The target is a nucleotidyltransferase family protein from Bifidobacterium: MTRMMSVSEHVKTADDAPSMAAEHRAEQADLTPGRIASVARPIALRNRVSELYLFGSMARGEGKADSDIDFIYQFAPDANPQIDLIALRDELEHAFGRSVDLVRKTYVTDSQHDRLRELQRVLFANSITSKPMFRIV

The starting binder is a nanobody (VHH): EVQLVESGGGLVQAGGSLGLSCSASGLTISTHKMGWYRQAPGKQREFVARIYYDGSTSYADTVKGRFTISRDNAKNTVYLQMNSLKPEDTAVYYCSSRYFGGGRYWGQGTLVTVSS

The site includes an acidic cluster (target D68, D70 and D101), a helical stretch bearing target R89 and E93, and a largely hydrophobic patch (target F55, V103, Y107 and F124), along with target R117 and Q120. Numbering is sequential along each chain, with no antibody scheme, and residues belong to the binder unless marked as the target's.

All structures and outcomes here are computational predictions, not experimental measurements. Each step mutates the best design so far, called the incumbent.

Problem 1. How does the starting design respond to T28D in CDR1 and Y53R in CDR2?

Solution. It ranks higher, and both mutations are kept. Y53 hydrogen-bonds to target D101, whereas the positively charged R53 forms a salt bridge with it. Position 28 makes no steady contact before or after. Charge pairing plausibly explains the gain, though neither mutation is tested alone.

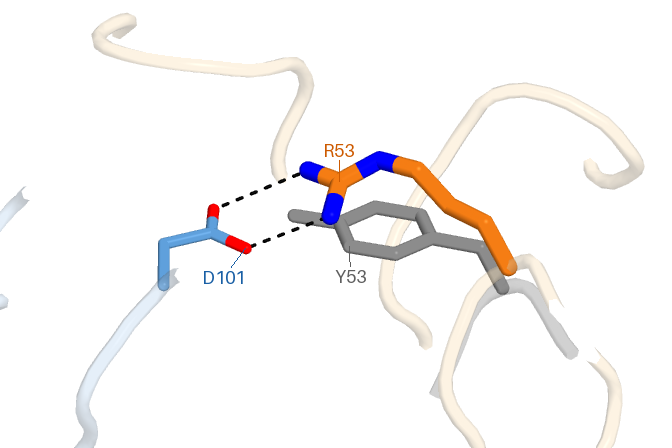
Y53R beside target D101, with the old side chain gray, the new one orange and the target residue blue. Here and below, any dashes link polar atoms that lie close in one sampled model; the discussion ignores those that don't recur across predictions.

Problem 2. What follows from Y52N in CDR2 with R98S and R104Y in CDR3?

Solution. The variant ranks far worse, so the incumbent stays. Y52 lies against target R89 and hydrogen-bonds to it and to target E93. R98 forms salt bridges with all three cluster aspartates, and R104 with target D68. The variant cannot be placed reliably, but removing two positive charges from an acidic surface is a likely cost.

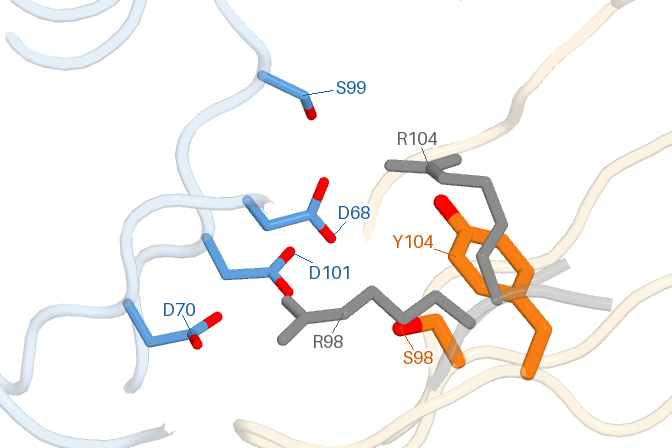
R98S and R104Y with target D68, D70, S99 and D101.

Problem 3. How does Y52D fare alongside the CDR3 mutations R98S and G101T?

Solution. The set is predicted to be severely damaging and is dropped. No dependable binding geometry emerges. Serine cannot replace the salt bridges of R98, and aspartate would put negative charge near target E93, a hydrogen-bond partner of Y52. G101 only grazes target F55 and D70, so its share is unclear.

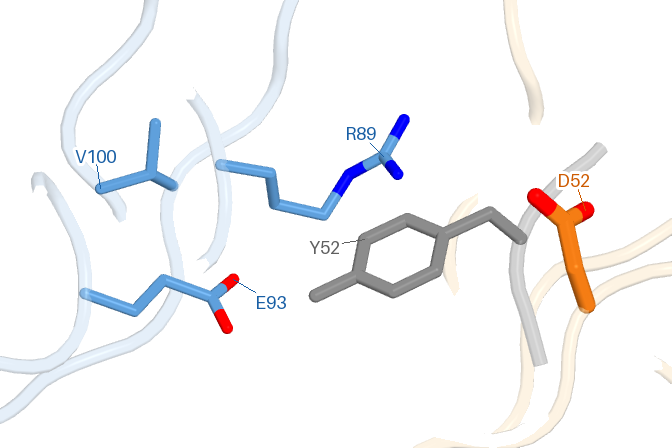
Y52D with target R89, E93 and V100.

Problem 4. What happens when R50Y and R53F in CDR2 accompany G101T?

Solution. By the model, this design is much less likely to bind, and it is discarded. In the incumbent, R50 pairs with target E93 and hydrogen-bonds to target S99, while R53 pairs with target D101. Neutral aromatic rings cannot form those salt bridges, which may be why the variant finds no convincing placement.

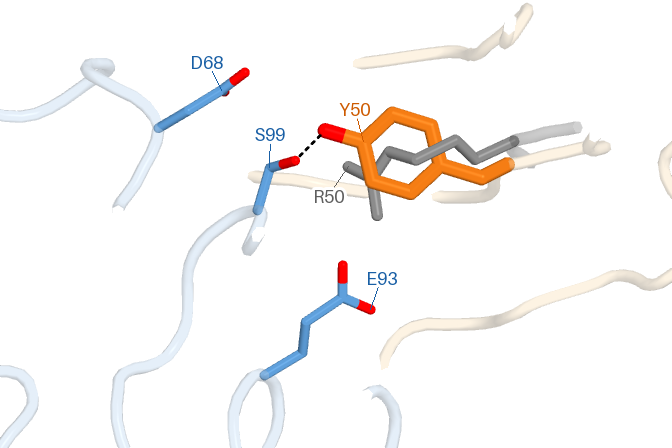
R50Y with target D68, E93 and S99.

Problem 5. Where do Y52K and D54Y, both in CDR2, leave the design?

Solution. It ranks far lower, and the incumbent holds. Lysine would replace a ring resting on target R89 with a like charge, a possible source of repulsion. D54 only brushes target L85, and a tyrosine there might crowd the helix. Both ideas are tentative because the variant's position on the target is uncertain.

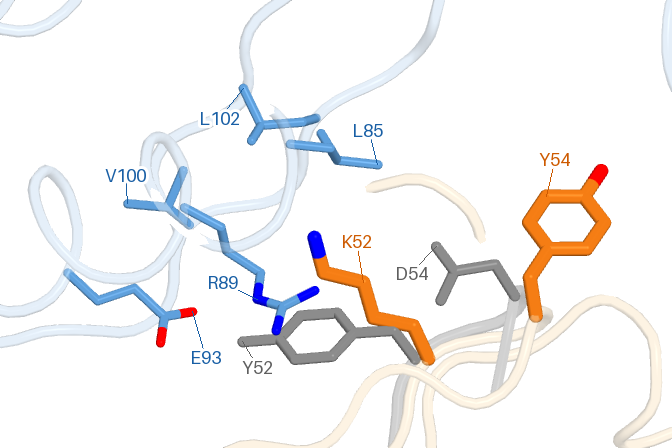
Y52K and D54Y laid onto the earlier design's pose, near target L85, R89 and E93.

Problem 6. What is the effect of S58L in CDR2 with R98Q?

Solution. The variant is predicted to bind far more weakly and is set aside. It has no trustworthy pose. S58 has only glancing contact with target D90 and E93, so suspicion falls mainly on R98Q: glutamine can donate hydrogen bonds but has no charge to offer three aspartates.

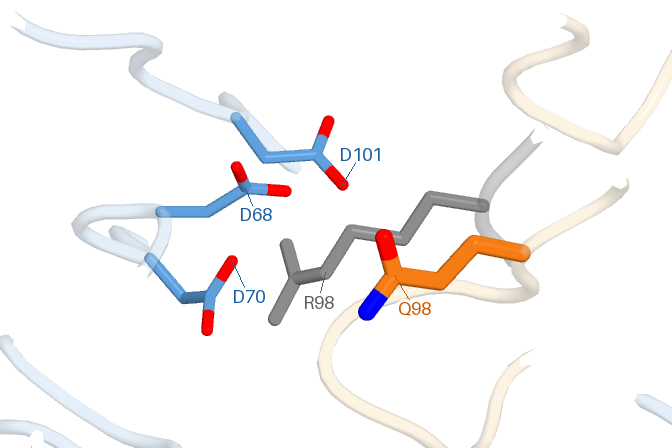
R98Q with target D68, D70 and D101.

Problem 7. How do R53S and S56D in CDR2 perform with R98A?

Solution. Together they rank far worse and are not kept. They remove the arginines that bridge from positions 53 and 98 to the acidic cluster. Aspartate could in principle pair with target R89, the hydrogen-bond partner of S56, but there is no reliable complex to show whether it does.

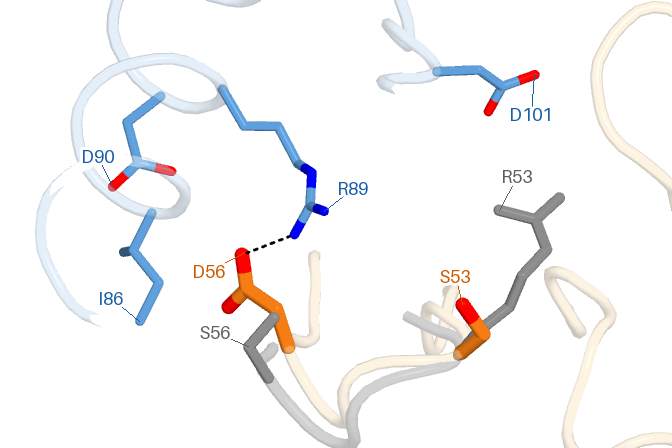
S56D and R53S with target I86, R89, D90 and D101.

Problem 8. What comes of the neighboring CDR1 mutations S30E, T31Q and H32Y?

Solution. They are predicted to be advantageous, giving a new incumbent. S30 hardly reaches target R117, but the longer, acidic E30 forms a salt bridge with it. T31 contacts and hydrogen-bonds to target Q120, whereas Q31 rests against target R117. Y32 skims target Q120, where H32 has no steady partner.

Elsewhere, D28 now pairs with target R117, and the G101 backbone hydrogen-bonds to target D70. Surrounding the target arginine with acids probably helps, though credit belongs to the whole set.

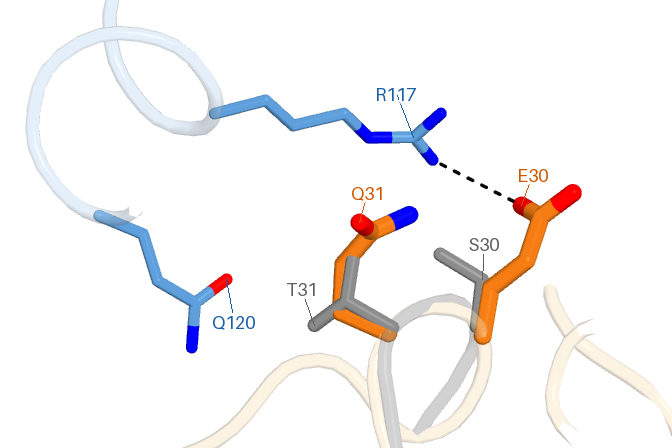
T31Q and S30E with target R117 and Q120, the old binder laid onto the new pose.

Problem 9. How does CDR3 take Y99T and Y105S?

Solution. The design ranks far lower and is dropped. Y99 hydrogen-bonds to target Y107 and lies against target Q120 and F124, a span threonine is probably too short to cover. Y105 has no steady target contact but might support the loop. The variant cannot be positioned with confidence.

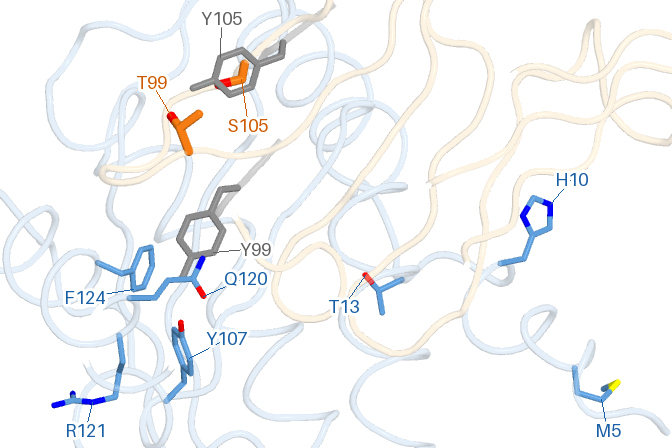
Y99T and Y105S with target residues including Y107, Q120 and F124.

Problem 10. What does E30K in CDR1 do when paired with Y105A?

Solution. The pair is predicted to be highly damaging, leaving the incumbent in place. Lysine reverses the charge that pairs E30 with target R117, so repulsion is a reasonable inference. No credible pose confirms this, and losing the Y105 ring may also matter.

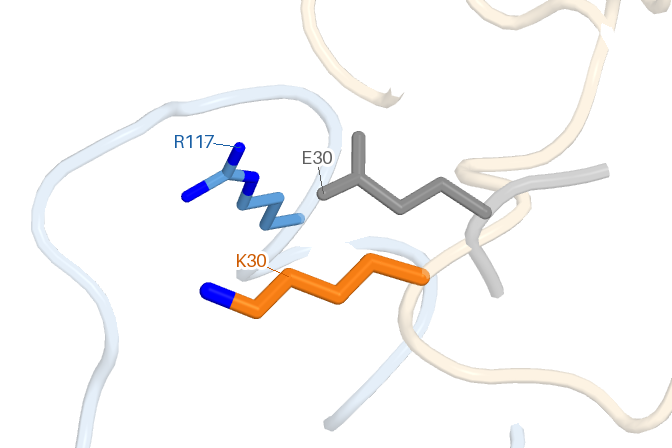
E30K with target R117.

Problem 11. How does a design carrying D28T, Y52F and Y105S, one in each CDR, compare?

Solution. It ranks far worse and is discarded. T28 loses the salt bridge to target R117. F52 still rests on target R89 but lacks the hydroxyl that bonds to target E93. The binder shifts, and R53 regains a salt bridge to target D101 that the incumbent no longer makes. The lost polar contacts may outweigh that gain, although Y105S could contribute.

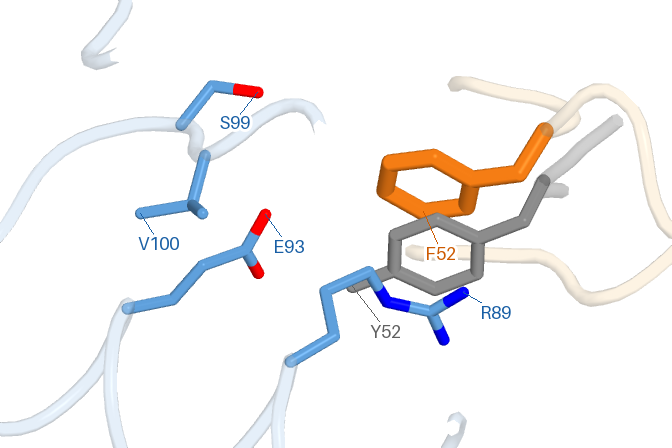
Y52F with target R89, E93, S99 and V100.

Problem 12. What results from Y32R in CDR1 with R104W and Y105D in CDR3?

Solution. Binding is predicted to be much weaker, so the incumbent remains. W104 lies against target D68 but cannot keep the salt bridge of R104. Position 32 still only skims target Q120, and position 105 still lacks a steady partner.

R53 again pairs with target D101, but R50 loses its hydrogen bond to target S99, F100 its packing against target D101, and G101 its backbone bond to target D70. A less positive CDR3 may sit poorly against the acidic cluster.

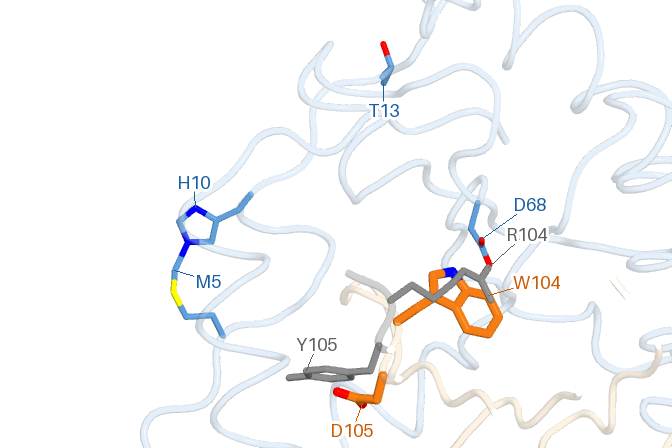
R104W and Y105D with target M5, H10, T13 and D68.

Problem 13. What is the verdict on F100S and G101R in CDR3?

Solution. The model finds this variant far less likely to bind, and it is rejected. F100 nestles against target D101, V103, Y107 and F124, a surface that serine is too small to cover. Arginine might suit nearby target D70 in charge, yet its bulk could disturb the backbone hydrogen bond G101 makes there. Without a reliable pose, both explanations remain conjecture.

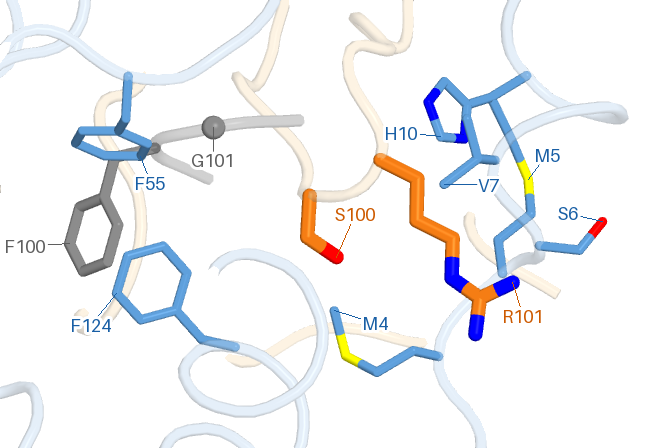
F100S and G101R laid onto the earlier design's pose, with target residues including F55 and F124.

Problem 14. How do S58N in CDR2 and Y99F and G103E in CDR3 affect the design?

Solution. It is predicted to bind more tightly and becomes the incumbent. The longer N58 hydrogen-bonds to target E93, which S58 scarcely reaches. F99 gives up the hydrogen bond to target Y107 but stays against target Q120 and F124, suggesting that the ring matters more than the hydroxyl. Position 103 has no steady partner either way, so contacts do not explain any part it plays.

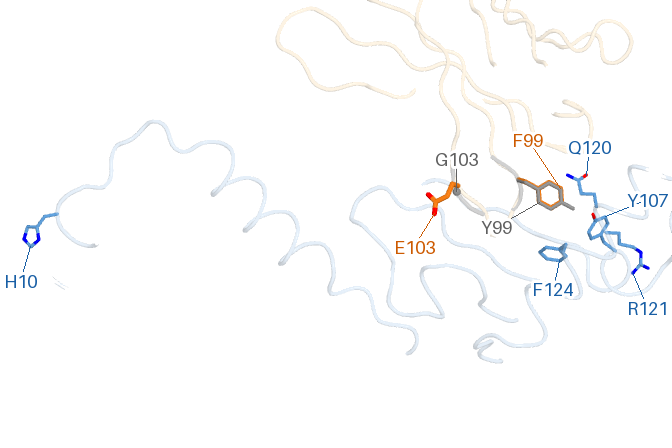
Y99F and G103E with target residues including Y107, Q120 and F124.

Problem 15. What happens when the reversions N58S and F99Y join F100P in CDR3?

Solution. The variant ranks lower and is not carried forward. S58 loses the hydrogen bond to target E93, while Y99 recovers the one to target Y107 and Q31 gains packing against target Q120. P100 still touches target D101 and V103 but loses the contacts of F100 with target F55, Y107 and F124. Reduced hydrophobic coverage is a plausible cause, though it is not isolated.

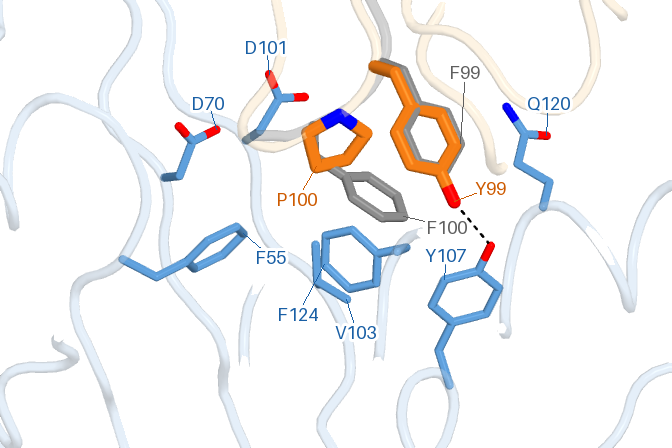
F100P and F99Y with target residues including F55, V103, Y107 and F124.

The best design comes from step 14 and carries T28D, S30E, T31Q, H32Y, Y53R, S58N, Y99F and G103E. It ranks far higher than the start and has a confidently predicted interface.

Its sequence is: EVQLVESGGGLVQAGGSLGLSCSASGLDIEQYKMGWYRQAPGKQREFVARIYRDGSTNYADTVKGRFTISRDNAKNTVYLQMNSLKPEDTAVYYCSSRFFGGERYWGQGTLVTVSS

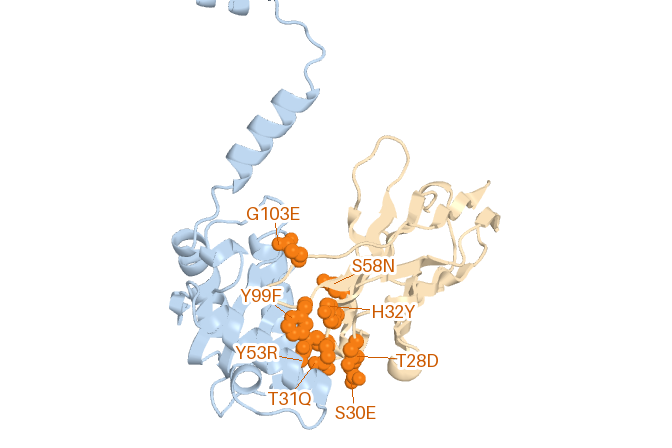
The final complex, with the target pale blue, the binder pale orange and side chains that differ from the start as orange spheres.

Against this target, the predictions favor positive side chains facing the acidic cluster. K33, R98 and R104 supply them, and the G101 backbone adds a hydrogen bond. The R53 salt bridge is absent from the final interface. Target R117 calls for the opposite charge, provided by D28 and E30, with Q31 packed alongside.

Around target R89 and E93, the favored arrangement is a tyrosine at 52, salt bridges from R50 and D54, and hydrogen bonds from S56 and N58. The hydrophobic patch is best served by aromatic rings at 99 and 100, with no hydroxyl required at 99.

Because every step combines mutations, the cautions are inferences. The predictions disfavor neutralizing R50, R98 or R104, removing or reversing the CDR1 acids, replacing Y52, shrinking residues 99 or 100, and enlarging G101. They also favor keeping Y105: it makes no steady target contact, yet every variant that replaces it ranks far lower.